The target is YfcL, a protein from Alteromonadaceae. The site in question is a short loop and its flanking helices, together with the start of the N-terminal helix.

Target sequence: MTEQQFIAYIEEIEQHFHQTVAEGSEQELFVSSYLNGHFDLMVSRALNLGIYSTEALDKAVRESLQQAFDNKELEPDDQQQVIRLWQRLNP

The binder is an antibody Fv, with its heavy chain (HC) and light chain (LC) each numbered sequentially.

Starting design: VH: EVQLVESGGGLVKPGGSLRLSCAASGFTISDYHMHWVRQTPEKRLEWVATITATEGETYFPDSVKGRFTISRDNAKNSLYLQMNSLRAEDTAVYYCARQPPNDSEDLYPVLDVWGQGTTVTVSS VL: DIVMTQTPLSLSVTPGQPASISCKSSQRVLEFFGETFLNWYLQKPGQSPQLLIYYVSKRASGVPDRFSGSGSGTDFTLKISRVEAEDVGVYYCMQRLDAYITFGGGTKVEIK

Folding the sequences together gives this model.
Amino acid sequence: MTEQQFIAYIEEIEQHFHQTVAEGSEQELFVSSYLNGHFDLMVSRALNLGIYSTEALDKAVRESLQQAFDNKELEPDDQQQVIRLWQRLNP
Amino acid sequence: EVQLVESGGGLVKPGGSLRLSCAASGFTISDYHMHWVRQTPEKRLEWVATITATEGETYFPDSVKGRFTISRDNAKNSLYLQMNSLRAEDTAVYYCARQPPNDSEDLYPVLDVWGQGTTVTVSS
Amino acid sequence: DIVMTQTPLSLSVTPGQPASISCKSSQRVLEFFGETFLNWYLQKPGQSPQLLIYYVSKRASGVPDRFSGSGSGTDFTLKISRVEAEDVGVYYCMQRLDAYITFGGGTKVEIK
């Protein structure tokens, strides 16, 4: 896809993170903020490397999350909520 | 028919300035990430500048940051490297290089097309 | 800063014999979307560098299958199964960490 299409896709997902800060419960904010950190890093890498692929980004986000889960950063219930949120934002 | 041709190299004293040019043909320069890479007399390759496609964000290693500026002129389909406060260690052959198209089937951030290089010598 | 160390610095090979070049990184090379950002370039005498291998093991267009790349983490290898006269030049590994590019010091390959 073009750079502009990729950026538009990113902005749509970031709008959801912004709405959760304004409107979310404490648990929703925690899960959303955790995902947002991984997402922002993977987006920054994609842009710096010139890789404009939503498929590559999805794979990168899932791998970044799985690495963090393997390091036991989150309880299993929280891990599942993060993955379900990503699936909702990136069907 | 894709081609990059560097020019503007020469002899310059320490502390001086020099502007390199890179003329692109066979493709539209603003559609690609473009880079400058230099080769020292010891045959080491060193990346020195990047300008991204479309948005034109720029990146530099610490060794040249603040002294070098990269830019492009889309009307002339050309890339530039402005070098200020030159030092003896900046002596090198300077190449411009292209990163493959963003919309290609293969997504690889490599330098696929290089120019012939232009020589910069910084000496008193 | 990431340092890319190549060994040997030079290699003199009898025609038709194999060659092997090592590239070691001071830290793990970036992995992104399942690919490792380690590449190889060849600079033939009097020419500009040209892409040889990308993503560790994938050959660039027109590169003969006698060239193969392997490795992971910090240790990478380029192999030439049967060196030919046209393979003479300096080989460089290259890594990317986001916008930052680092080359190895180079390995000169000559025919004996």

Residues without a chain label belong to the target. The structures and binding effects described here, however plausible, are computed rather than measured.

## Round 1

True or false: HC Asn102Asp + LC Arg96His + LC Asp98Glu strengthens binding? False; predicted binding gets far weaker.

In the starting design, HC Asn102 rests against Tyr52. LC Arg96 hydrogen-bonds to the Asn48 backbone and touches Leu49, while LC Asp98 forms a salt bridge with Arg45. The variant cannot be placed reliably, so its contacts are unknown, and the start remains the working design.

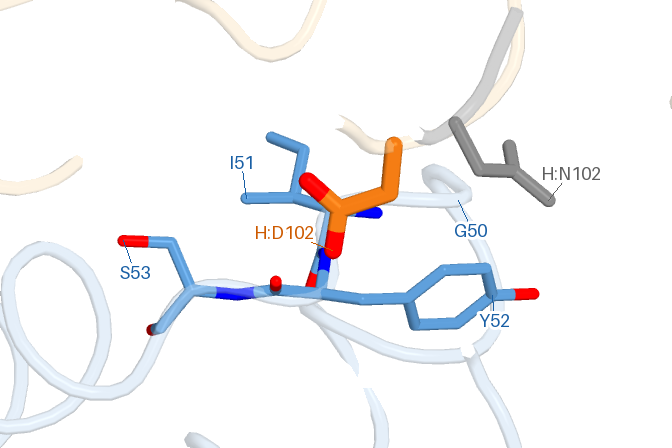
HC Asn102Asp is overlaid on the earlier pose, with the old side chain gray, the new one orange, and target residues Gly50 to Ser53 blue. The close-ups each come from a single predicted structure, whose polar contacts are dashed; the text follows the consensus of the predictions, so the two can differ.

## Round 2

Is binding stronger or weaker with HC His33Ala + LC Phe33His? Weaker, by prediction.

HC position 33 loses its contact with Gly50. LC His33 still reaches Ala56 but gives up Ile51, a hydrophobic partner probably better suited to phenylalanine. Either loss could matter.

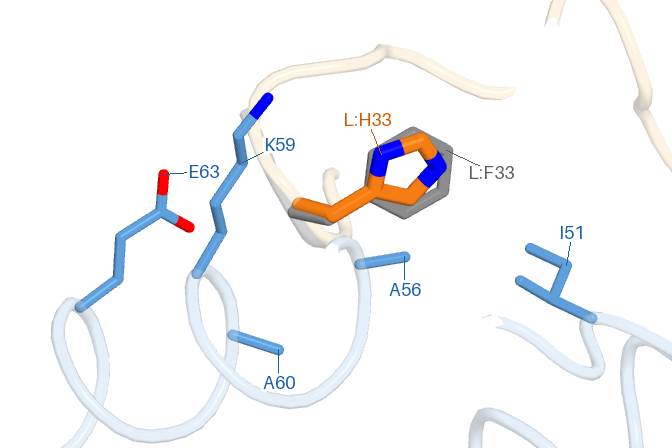
LC Phe33His is shown with target Ile51, Ala56 and Ala60.

## Round 3

In what direction, if any, does HC Asn102Tyr + HC Leu107Asn + LC Gly34Gln move binding? Sharply downward, as modelled.

Beforehand, HC Asn102 meets Tyr52, HC Leu107 lies against Ile51, and the LC Gly34 backbone hydrogen-bonds to Glu63. Polar asparagine may be a poor neighbour for Ile51, but no dependable pose emerges to check this.

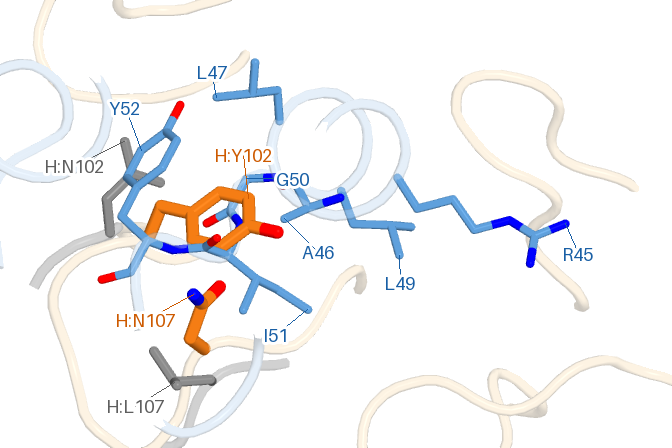
HC Asn102Tyr + HC Leu107Asn is overlaid on the earlier pose near target Ile51 and Tyr52.

## Round 4

True or false: HC Tyr59Lys + HC Asn102Ser strengthens binding? False; predicted binding is essentially unchanged.

HC Tyr59 hydrogen-bonds to Asn48, which the lysine only grazes, and HC position 102 shifts from Tyr52 to Ile51. The old contacts may be dispensable, or the effects may cancel. Neither mutation is carried forward from this round.

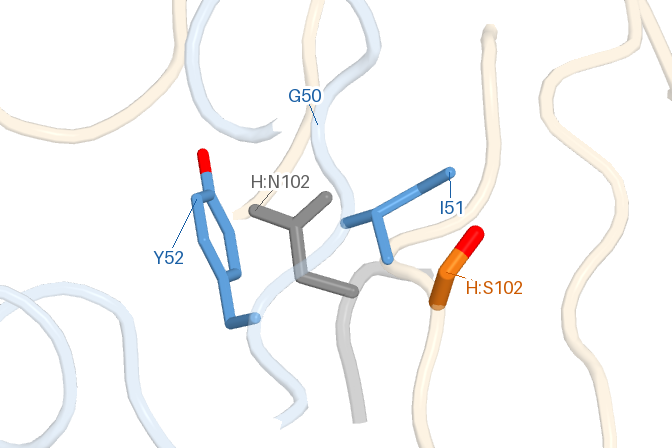
HC Asn102Ser appears beside target Gly50, Ile51 and Tyr52.

## Round 5

Which word fits binding after HC Thr52Asn + HC Ala53Pro + HC Thr54Ser: stronger or weaker? Stronger, in the prediction, and this becomes the working design.

HC Ser54 keeps the hydrogen bond that threonine makes to Glu3. HC Pro53 brushes Tyr52 as well as Glu3, and HC position 52 has no lasting contact before or after. Such small differences do not explain the gain, though proline may steady the loop.

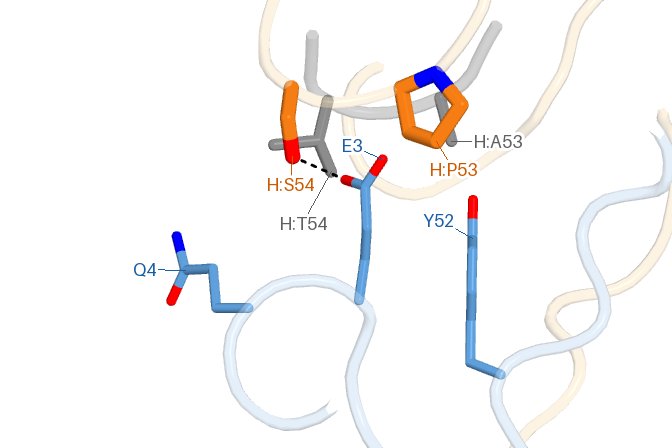
HC Ala53Pro + HC Thr54Ser is shown with target Glu3, Gln4 and Tyr52.

## Round 6

Which way, if any, does HC Pro109Ala + LC Asp98Glu move binding? Far downward, as computed.

In the working design, HC Pro109 sits against Leu49, and LC Asp98 pairs with Arg45 while touching Asn48. Alanine offers less nonpolar surface, and glutamate carries its charge farther out. Either might disturb the fit, but the variant's placement is too uncertain to tell.

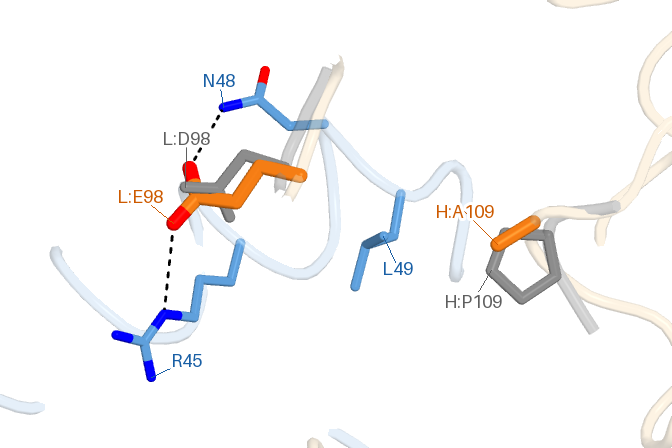
HC Pro109Ala + LC Asp98Glu appears with target Arg45, Asn48 and Leu49.

## Round 7

True or false: HC Tyr108Leu + LC Asp98Glu improves binding? False; it is expected to be much weaker.

LC Glu98 keeps the Arg45 salt bridge and adds a hydrogen bond to Asn48, while neither residue at HC position 108 steadily touches the target. The contacts leave the drop unexplained. Perhaps the tyrosine supports its own loop, or the longer acid fits only with strain.

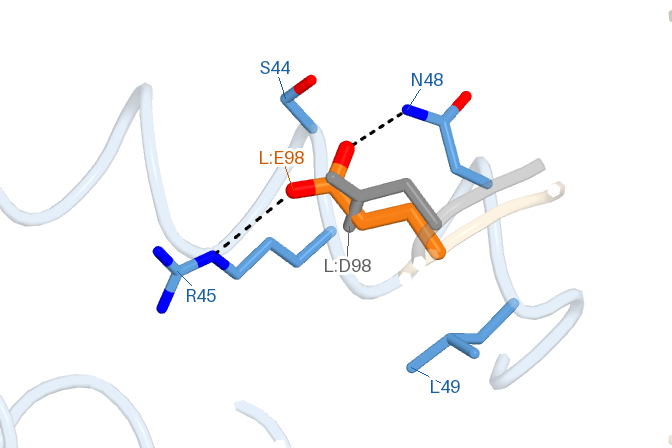
LC Asp98Glu is shown among target Ser44, Arg45, Asn48 and Leu49.

## Round 8

Does LC Phe32Pro + LC Arg96Met make binding stronger or weaker? Far weaker, by prediction.

LC Phe32 nestles among Met42, Arg45, Ala46, Leu49, Ile51 and Ala60, a largely hydrophobic patch that proline is unlikely to fill. Methionine also lacks the hydrogen-bond donors that arginine can offer the Asn48 backbone. Both explanations are inferences, since the variant has no trustworthy pose.

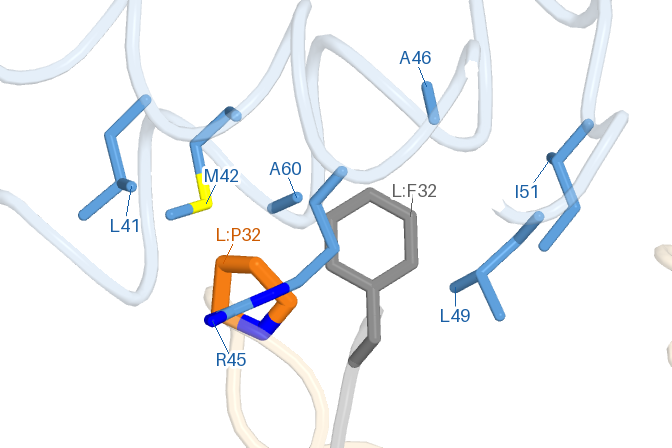
LC Phe32Pro is overlaid on the earlier pose near target Met42, Ala46, Leu49 and Ile51.

## Round 9

In what direction, if any, does HC Pro100Gly + HC Asn102Ser move binding? Upward, as modelled, and both mutations join the working design.

Going in, HC Asn102 hydrogen-bonds to the Gly50 backbone and touches Ile51. The serine makes no lasting contact, nor does either residue at HC position 100. Farther along, however, HC Pro109 gains Ile51, so a more flexible loop may settle better. Neither mutation can take the credit alone.

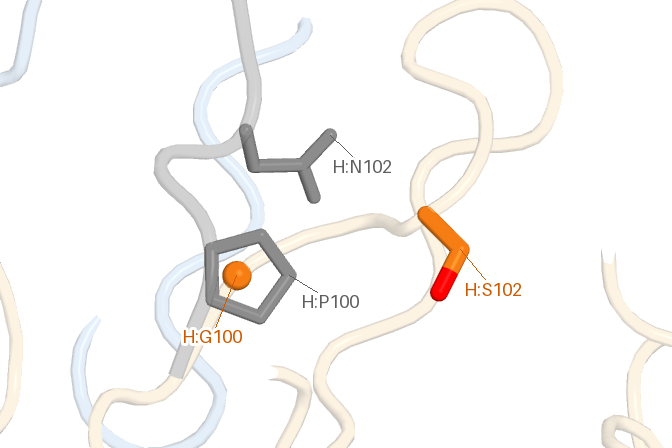
HC Pro100Gly + HC Asn102Ser is shown with the old binder overlaid on the new pose and no target residue close enough to draw.

## Round 10

True or false: in this background, HC Tyr108Leu + LC Asp98Glu strengthens binding? False; predicted binding falls steeply.

LC Glu98 again pairs with Arg45 and hydrogen-bonds to Asn48, and HC position 108 still lacks a steady partner. Here HC Pro109 loses Leu49, suggesting that the pair disturbs nearby hydrophobic packing.

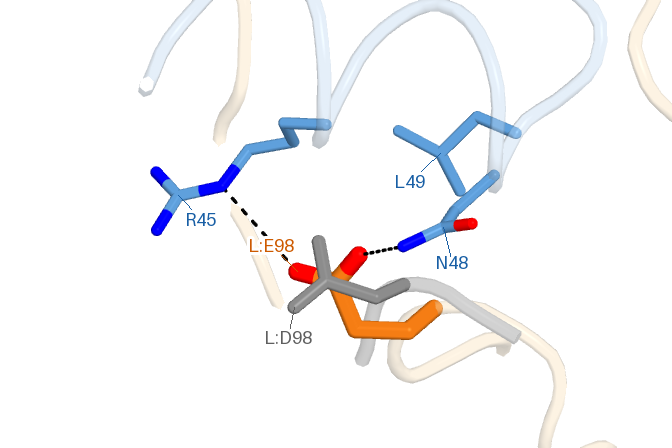
LC Asp98Glu appears beside target Arg45, Asn48 and Leu49.

## Round 11

Is binding stronger or weaker with LC Arg96His + LC Leu97Asp + LC Asp98Glu? Much weaker, as computed.

LC His96 retains Leu49 but loses the bond to the Asn48 backbone, plausibly because it is too short. LC position 97 has no stable contact either way, and HC Pro109 loses Ile51. LC Glu98 keeps the salt bridge and bonds to Asn48, apparently without making up the difference.

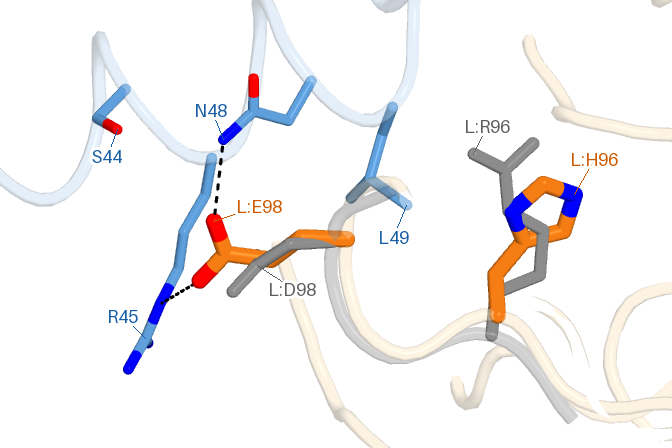
LC Arg96His + LC Asp98Glu is shown with target Arg45, Asn48 and Leu49.

## Round 12

Where, if anywhere, does HC His33Asn + LC Arg96His take binding? A long way down, in the prediction.

HC position 33 trades its current hydrogen bond to the Leu47 backbone for one to Tyr52, which HC Pro53 now also leans on. LC His96 again misses the Asn48 backbone, and HC Pro109 loses Leu49. Contacts with Tyr52 seem a poor substitute for gripping the end of the helix.

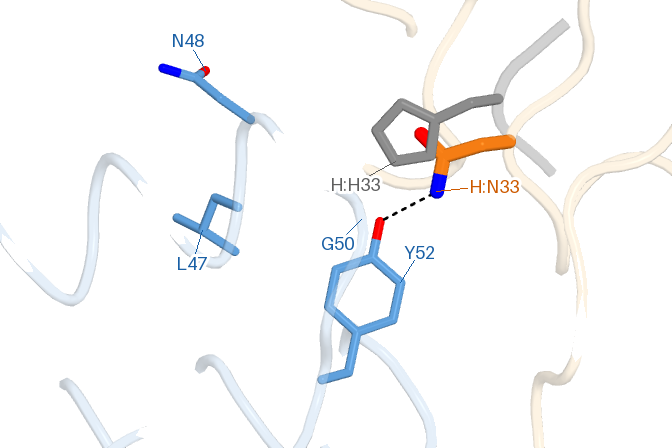
HC His33Asn appears with target Leu47, Asn48, Gly50 and Tyr52.

## Round 13

True or false: LC Phe37Tyr + LC Tyr55Phe tightens binding? False; modelled binding gets weaker.

LC Tyr37 still meets Leu49, while LC position 55 loses its faint touch on Ile51. Elsewhere, HC His33 and HC Asn52 gain hydrogen bonds to Asn48, and LC Phe33 reaches Glu55. But HC Pro109 and LC Phe33 leave Ile51, and LC Phe32 leaves Met42. The lost hydrophobic packing may outweigh the new bonds.

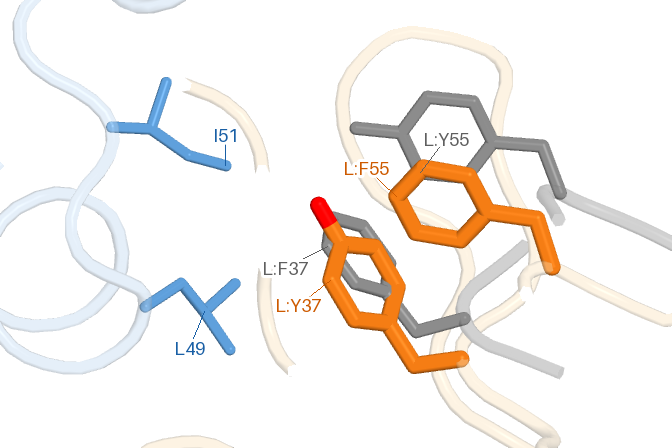
LC Phe37Tyr + LC Tyr55Phe is shown beside target Leu49 and Ile51.

## Round 14

Which describes binding after HC His33Ser + HC Tyr59Asn + LC Asp98Val: stronger or weaker? Far weaker, by prediction.

Valine cannot form the salt bridge with Arg45, and the shorter HC side chains may fall short of their former hydrogen-bond partners, the Leu47 backbone and Asn48. With no reliable pose, the cause stays open.

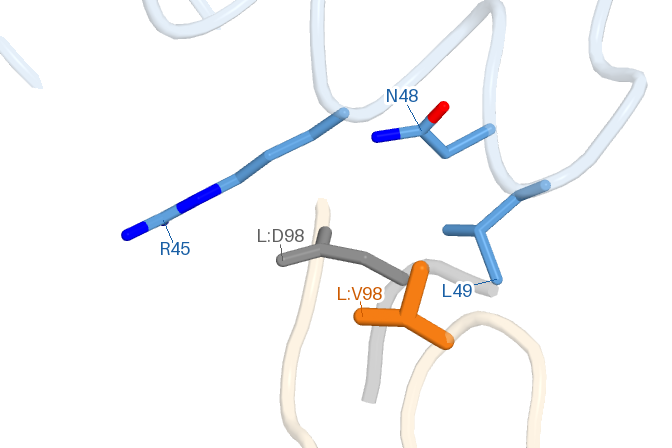
LC Asp98Val appears with target Arg45, Asn48 and Leu49.

## Round 15

In what direction, if any, does HC Ser54Thr + LC Phe32Asp + LC Gly34Asn move binding? Steeply downward, as computed.

HC Thr54 keeps the Glu3 bond. LC Asp32 exchanges the ring's broad packing for a salt bridge with Arg45, and LC Asn34 bonds to Lys59 in place of Glu63. LC Leu30 loses Arg45, while LC Phe33 gains Arg45 and Ala46 and HC Asn52 bonds to Asn48. A charge pair probably cannot replace an aromatic ring on this patch.

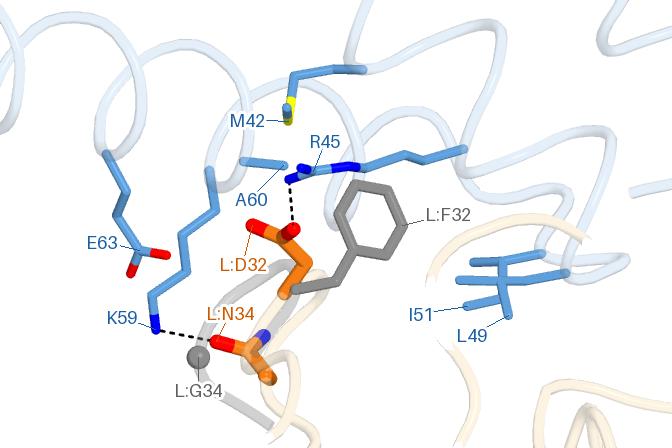
LC Phe32Asp + LC Gly34Asn is shown with target Met42, Arg45, Lys59 and Glu63.

## The resulting design

The best design comes from round 9 and carries HC Thr52Asn + HC Ala53Pro + HC Thr54Ser + HC Pro100Gly + HC Asn102Ser. Its predicted binding is far better than the start's, with moderate confidence in the modelled interface.

Final design: VH: EVQLVESGGGLVKPGGSLRLSCAASGFTISDYHMHWVRQTPEKRLEWVATINPSEGETYFPDSVKGRFTISRDNAKNSLYLQMNSLRAEDTAVYYCARQGPSDSEDLYPVLDVWGQGTTVTVSS VL: DIVMTQTPLSLSVTPGQPASISCKSSQRVLEFFGETFLNWYLQKPGQSPQLLIYYVSKRASGVPDRFSGSGSGTDFTLKISRVEAEDVGVYYCMQRLDAYITFGGGTKVEIK

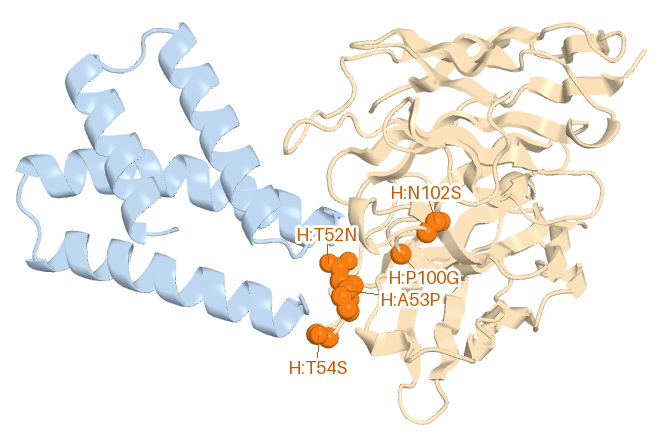
The whole complex shows the target in pale blue, the binder in pale orange, and side chains that differ from the start as orange spheres.

What does this target want? Every mutation comes in company, so lessons about single positions are inferences. The predictions favor nonpolar cover over Leu49, Ile51 and their neighbours, from phenylalanines at LC positions 32, 33 and 37 and from HC Pro109. Around that core they favor polar groups of suitable reach: LC Asp98 for Arg45, LC Arg96 for the Asn48 backbone, HC His33 for the Leu47 backbone, and a small hydroxyl side chain at HC position 54 for Glu3. HC Gln99 adds a bond to the Leu49 backbone, and the LC Gly34 backbone adds one to Glu63.

The predicted gains come from reshaping HC loops beside these contacts. The predictions argue against shortening LC Arg96, lengthening LC Asp98, or trading hydrophobic packing for extra hydrogen bonds and salt bridges.